Target, a SKP1-like protein from Pentapetalae: MSTKIIELKSNDGETFKVEEKVAIQSQTIAHMVEDDCANSEIPLPNVTGKILSLVIEYCKKHNVDEANPISAEELKKWDEKFLEIDQPTLFELILGANYLNIKSLLDLTCQTVADMITGKTLDEIRAHFNIENDFTPEEEEEIRRENQWAFE

Starting binder, a nanobody: EVQLQASGGGFVQPGGSLRLSCAASGAISLVILVGWFRQAPGKEREFVSAINSYNGDKHYYADSVKGRFTISRDNSKNTVYLQMNSLRAEDTATYYCAWLGVTDSPRLRYYWGQGTQVTVSS

A model of the two together, with the target as the first chain:
Amino acid sequence: MSTKIIELKSNDGETFKVEEKVAIQSQTIAHMVEDDCANSEIPLPNVTGKILSLVIEYCKKHNVDEANPISAEELKKWDEKFLEIDQPTLFELILGANYLNIKSLLDLTCQTVADMITGKTLDEIRAHFNIENDFTPEEEEEIRRENQWAFE
Amino acid sequence: EVQLQASGGGFVQPGGSLRLSCAASGAISLVILVGWFRQAPGKEREFVSAINSYNGDKHYYADSVKGRFTISRDNSKNTVYLQMNSLRAEDTATYYCAWLGVTDSPRLRYYWGQGTQVTVSS
């Protein structure tokens, strides 16, 4: 066992032991390791244990070494399966990837959201993502008045 | 807070071109997409185009505008452009610049600019 282990603690108290090469896919964690913060447990106050578990799963799969390569197509299929999760979890994962500065995961999760909205009306997008209406009642009425005279 | 300034609308004949721009000011911590919606009279606001805000490598288009519209981003600024070519009467609408972000809650939220009118008429 020659691999250094990094101990991570989520904001709800869950601890994870992760190989350094897996953990440093997070630029945030990599900077902490560089600054000698890795000799003790690294607290991650902005990510839950549920989300950190998913992040670690992603980073383990994407920790491809040259001895055990995975095809880009096989990895893409894995990523698609990995993101078969509910929307609240997907949004939490986006925030976690951003906080941990994991560019590939952030790109993947943001692309997943973007692909879902292509070709939909705003009302379809709001319903699909359960988005609250971001207009006030007064703003909605103003929009209706601007369009209303076209039906006279 | 976030402020979006859209410009570039106008009157144009069928087959013509216009270029819309959207400049943003104010900070939000996580933006997924920047892009454009449009709303014709009596219709709901519909998606037109977006660009991935994080790295700008992915461009998205509604089927009705593919091949005619091109979205782009100024690398040094919070400014997004929509080049609209081969315009048709059906493209007549108010065009809205929009940012889609993730809030701390978390949830998706749209941030909208003022509309700019595009009218395609002979």

The site lay on target helices between Phe91 and Phe129 and on the loops at 118–121 and 131–134, which the binder met with all three CDRs and its framework. Numbering is sequential along each chain rather than by an antibody scheme. Every structure and verdict here was computed, and no affinity was measured. Each candidate was built on the best design so far and compared with it.

The first candidate carried p.Ile32Ala in CDR1, where isoleucine packed against the target's Cys110. The swap was predicted to be severely harmful. No reliable binding pose emerged, suggesting that the interface depended on nonpolar bulk here.

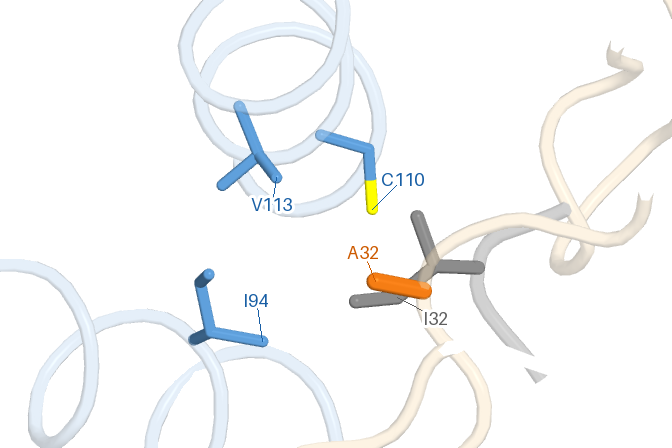
Close-up of p.Ile32Ala with target Ile94, Cys110 and Val113, the old side chain gray, the new one orange and target residues blue. The close-ups each come from a single predicted structure, whose polar contacts are dashed; the text goes by what most predictions agree on, which may be fewer bonds.

In CDR3, p.Leu108Ala shortened a side chain resting on target Phe91, Phe129 and Ile131. The modelled interface deteriorated sharply. Alanine kept Phe91 and Ile131 but no longer reached Phe129, probably leaving this hydrophobic patch underfilled.

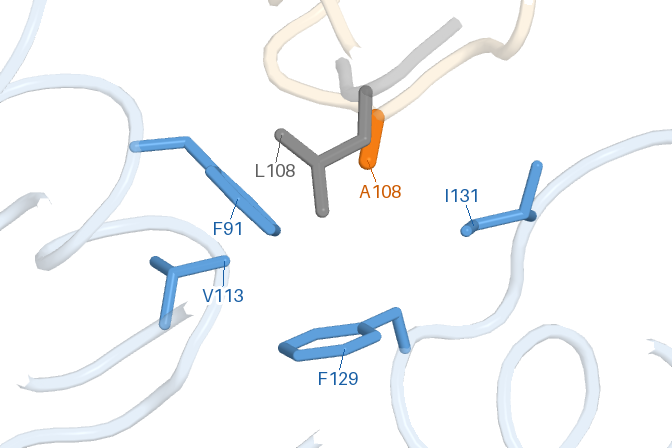
The p.Leu108Ala swap with target Phe91, Val113, Phe129 and Ile131.

The swap p.Asn52Leu replaced a CDR2 residue that had no steady contact with the target. It was predicted to be helpful and became part of the best design so far. Leucine packed against target Cys110, although the binder's Arg45 and Trp112 lost touch with target Phe135. A nonpolar side chain probably suited the cysteine better than an amide that prefers water.

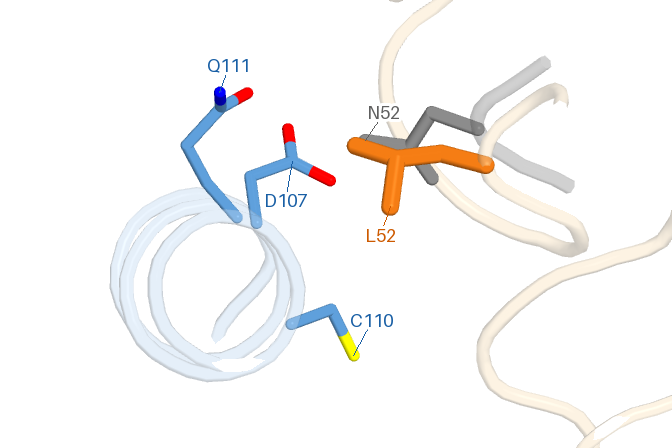
The p.Asn52Leu swap with target Asp107, Cys110 and Gln111.

Next came p.Leu108Tyr/p.Tyr110Phe in CDR3. Leu108 lay on target Phe91, Phe129 and Ile131, and Tyr110 on target Leu122, Ile131 and Asp134. The pair was predicted to be neutral and was not kept. The pose shifted, with Tyr108 retaining leucine's partners and Phe110 touching target Leu122 and Ile125. An aromatic ring seemed tolerable at 108, at least in this pairing.

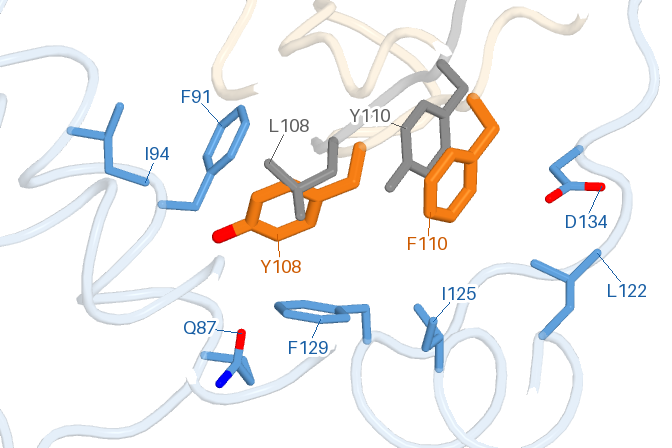
The p.Leu108Tyr/p.Tyr110Phe swaps with target Gln87, Phe91, Ile94, Leu122, Ile125, Phe129 and Asp134.

With p.Leu33Phe, a ring replaced the CDR1 leucine lying against target Ala114 and Ile117. This was expected to hurt badly. Phenylalanine kept only Ile117, and the binder's Arg45 lost its backbone hydrogen bond to target Leu122. In this design, the larger side chain may have disturbed the seating of the framework.

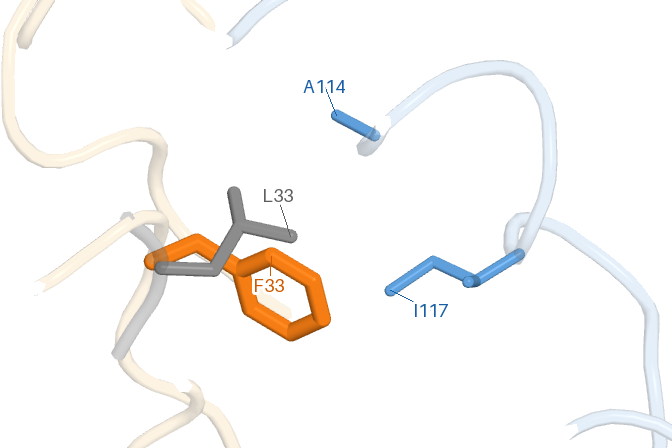
The p.Leu33Phe swap with target Ala114 and Ile117.

The swap p.Leu108Ile put an isomer in place of the leucine touching target Phe91, Phe129 and Ile131. By the score, the candidate was far inferior. The same partners remained, and the binder's Phe37 lost target Leu122, which hardly explained so large a drop. Branching next to the backbone, absent in leucine and tyrosine, may have fitted poorly.

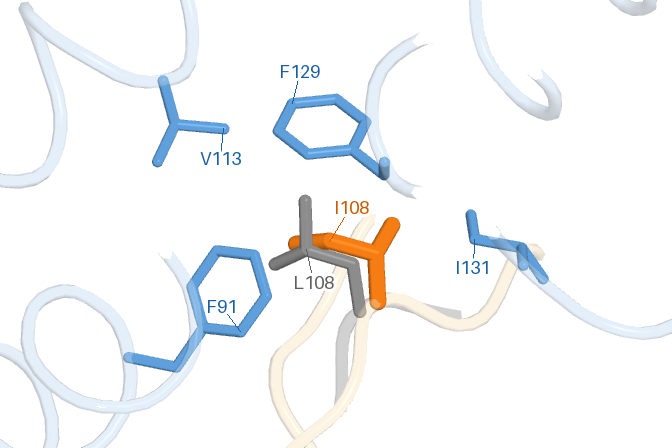
The p.Leu108Ile swap with target Phe91, Val113, Phe129 and Ile131.

Another CDR3 candidate combined p.Pro106Ala/p.Tyr110Phe. Proline had touched target Phe91, Glu92 and Leu95, and tyrosine target Leu122, Ile131 and Asp134. The modelled interface improved, and both swaps joined Leu52 in the best design so far. Ala106 gave up Leu95, while Phe110 kept tyrosine's partners and added target Ile125. The binder's Phe47 also reached target Ile117 and Gly119, and its Asn55 formed a hydrogen bond to target Asp107. Shedding the hydroxyl may have suited the nonpolar surface, or removing proline may have relaxed the loop, but neither swap was tested alone.

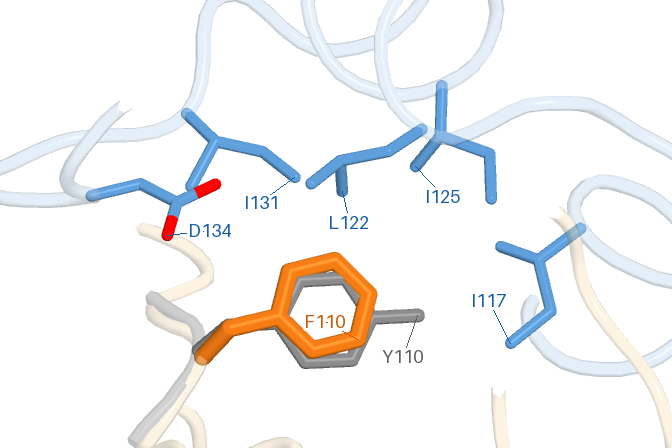
The p.Tyr110Phe swap with target Ile117, Leu122, Ile125, Ile131 and Asp134.

In CDR2, p.Ser53Ala/p.Tyr54Thr changed a serine with no stable target contact and a tyrosine packed on target Leu106. The combination was predicted to be harmless but no better, and was set aside. Ala53 stayed out of contact. Thr54 held Leu106 and added a hydrogen bond to target Asp107 and a backbone one with target Lys103. The binder's Arg109, however, lost its hydrogen bond and packing with target Asn133.

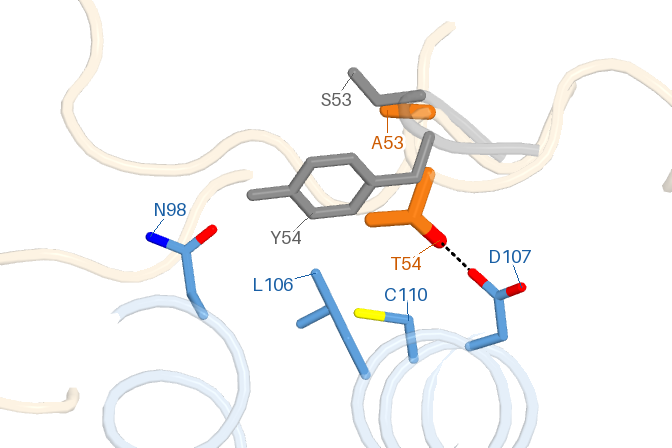
The p.Ser53Ala/p.Tyr54Thr swaps with target Asn98, Leu106, Asp107 and Cys110.

Tried alone, p.Tyr54Thr again removed the ring from target Leu106. The modelled interface held level. Threonine made the same contacts as in the pair, but the binder's Asn55 lost its bond to target Asp107 and Arg109 again left target Asn133. New hydrogen bonds may merely have replaced old ones.

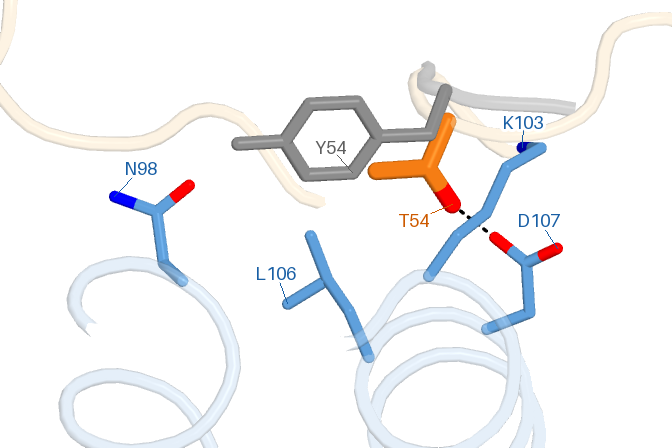
The p.Tyr54Thr swap with target Asn98, Lys103, Leu106 and Asp107.

The swap p.Ile32Ser altered a residue that by then lay against target Ile94, Cys110 and Val113. It was predicted to be strongly deleterious. Serine only grazed Cys110. As with alanine, a small side chain apparently could not cover this hydrophobic surface.

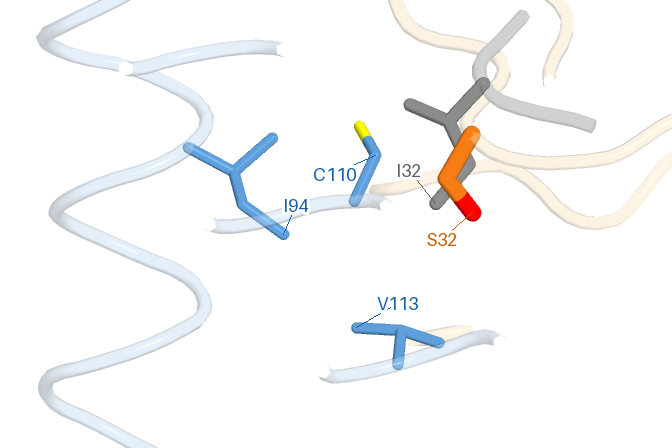
The p.Ile32Ser swap with target Ile94, Cys110 and Val113.

At a CDR3 glycine with no lasting target contact, p.Gly101Ser added a small side chain. It was expected neither to help nor to hurt. Serine found no partner either, and the binder's Arg109 let go of target Asn133 at no evident cost.

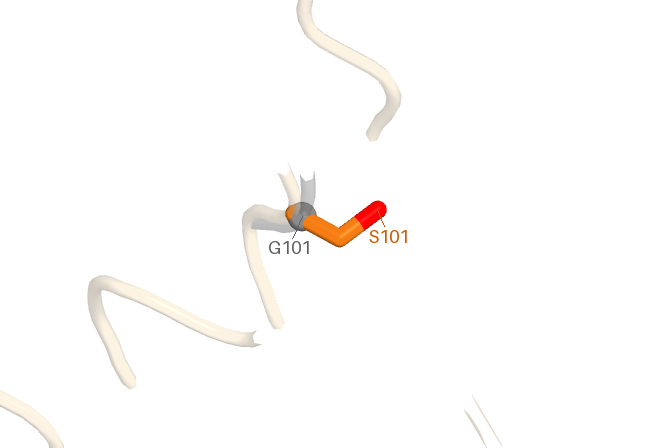
The p.Gly101Ser swap, with no target residue near enough to draw.

The pair p.Tyr54Thr/p.Asp104Ser changed the tyrosine on target Leu106 and a CDR3 aspartate that just brushed target Leu95. The candidate ranked about even with the best design so far. Thr54 again bonded to target Lys103 and Asp107 as the binder's Asn55 lost Asp107. Ser104 remained marginal, probably too peripheral to matter.

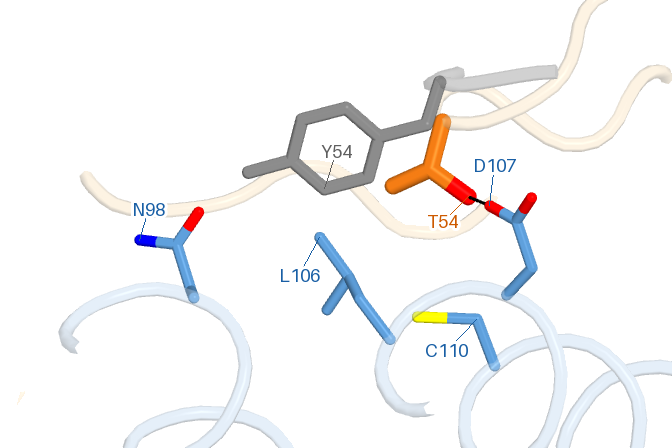
The p.Tyr54Thr swap with target Asn98, Leu106, Asp107 and Cys110.

In p.Leu33Phe/p.Tyr54Thr, the outgoing leucine touched target Ala114 and Ile117, and the tyrosine target Leu106. Together the swaps were predicted to be neutral. Phe33 kept both partners, and Thr54 repeated its earlier contacts. Either threonine or the swaps already adopted might have made the ring acceptable.

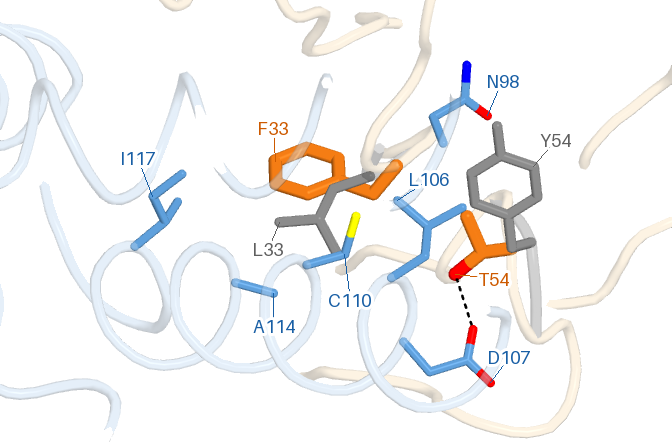
The p.Leu33Phe/p.Tyr54Thr swaps with target Asn98, Leu106, Asp107, Cys110, Ala114 and Ile117.

The candidate p.Ile28Thr/p.Asp104Ser paired a CDR1 position lacking steady target contact with the aspartate at the edge of target Leu95. The modelled interface was essentially unchanged. Neither new residue gained a partner, consistent with both lying outside the core.

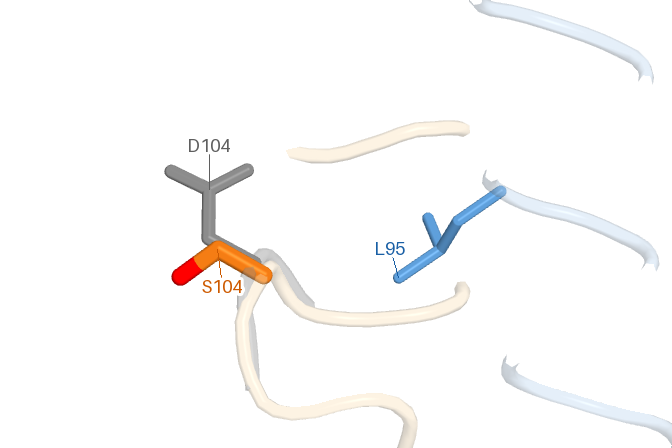
The p.Asp104Ser swap with target Leu95.

Then p.Leu33Phe returned alone, replacing the leucine on target Ala114 and Ile117 in a design that now included Ala106 and Phe110. This time it was predicted to be harmless, though not beneficial. Phenylalanine again touched only Ile117, but the binder's Arg45 kept its backbone bond to target Leu122. Threonine at 54 was thus unnecessary, and tolerance of the ring seemed to depend on the CDR3 changes.

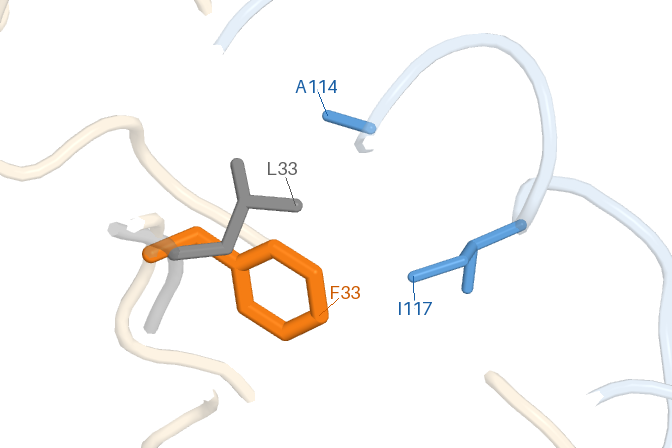
The p.Leu33Phe swap with target Ala114 and Ile117.

On its own, p.Asp104Ser removed the charge that skimmed target Leu95. It was predicted to be neutral. Serine made equally faint contact, suggesting that the charge contributed little.

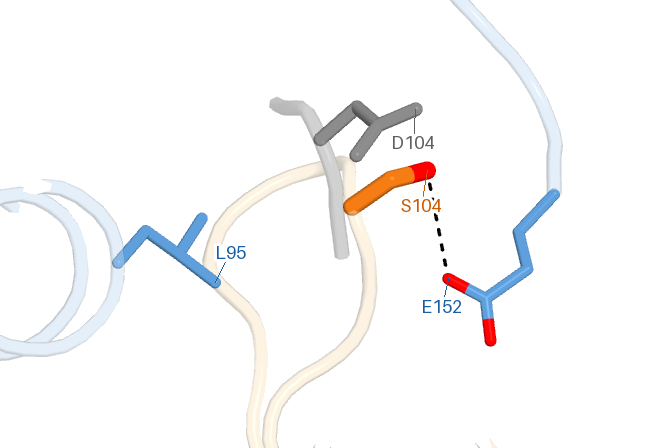
The p.Asp104Ser swap with target Leu95 and Glu152.

The swap p.Ser29Asp placed a charge at a CDR1 position with no persistent target contact. The modelled interface neither improved nor deteriorated. Aspartate also stayed clear of the target, presumably in solvent.

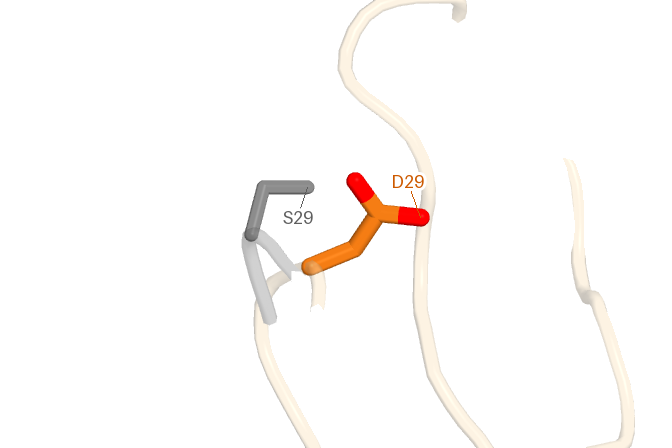
The p.Ser29Asp swap, with no target residue within drawing range.

Taken singly, p.Ile28Thr replaced the CDR1 isoleucine that stood apart from the target. No real change was predicted. Threonine likewise made no steady contact, so polarity here probably mattered little.

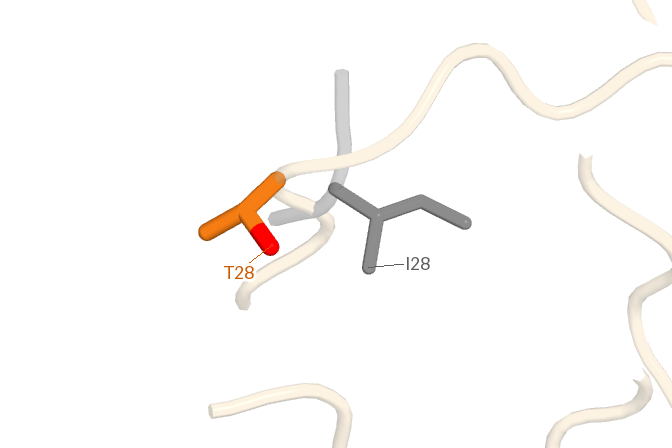
The p.Ile28Thr swap, with no target residue close enough to show.

The best design overall carried p.Asn52Leu/p.Pro106Ala/p.Tyr110Phe. It was far superior to the start by the score, and its interface was predicted with confidence.

Final sequence: EVQLQASGGGFVQPGGSLRLSCAASGAISLVILVGWFRQAPGKEREFVSAILSYNGDKHYYADSVKGRFTISRDNSKNTVYLQMNSLRAEDTATYYCAWLGVTDSARLRFYWGQGTQVTVSS

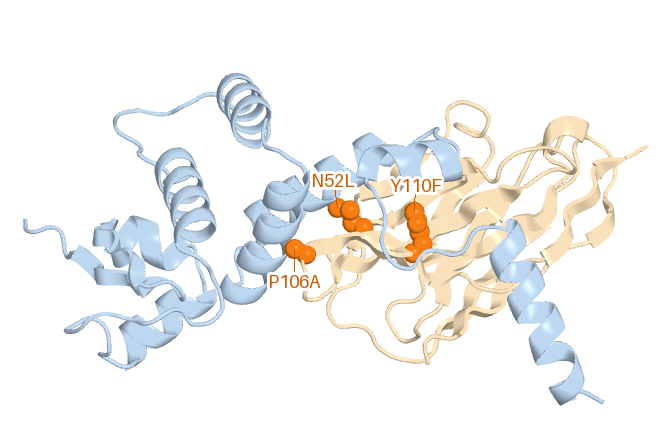
The final complex, with the target pale blue, the binder pale orange and side chains that differ from the start as orange spheres.

Against this target, the predictions favored well-fitted hydrophobic side chains. Binder position 32 needed nonpolar bulk, such as isoleucine, against target Ile94, Cys110 and Val113, with Leu52 also covering Cys110. Position 108 did well with leucine against target Phe91 and Phe129, and tolerated tyrosine in one pairing. Ala106 and Phe110 were favored together, the ring lying on target Leu122, Ile125 and Ile131. Leucine was the safer choice at 33, over target Ala114 and Ile117. The binder's Arg45 and Phe47 made backbone hydrogen bonds to target Leu122 and Lys120, though neither position was varied.

The predictions argued against alanine or serine at 32, against alanine or isoleucine at 108, and against assuming that phenylalanine at 33 would behave alike in every background. Extra hydrogen bonds from binder position 54 brought no predicted gain, nor did the swaps tried at its peripheral positions 28, 29, 53, 101 and 104.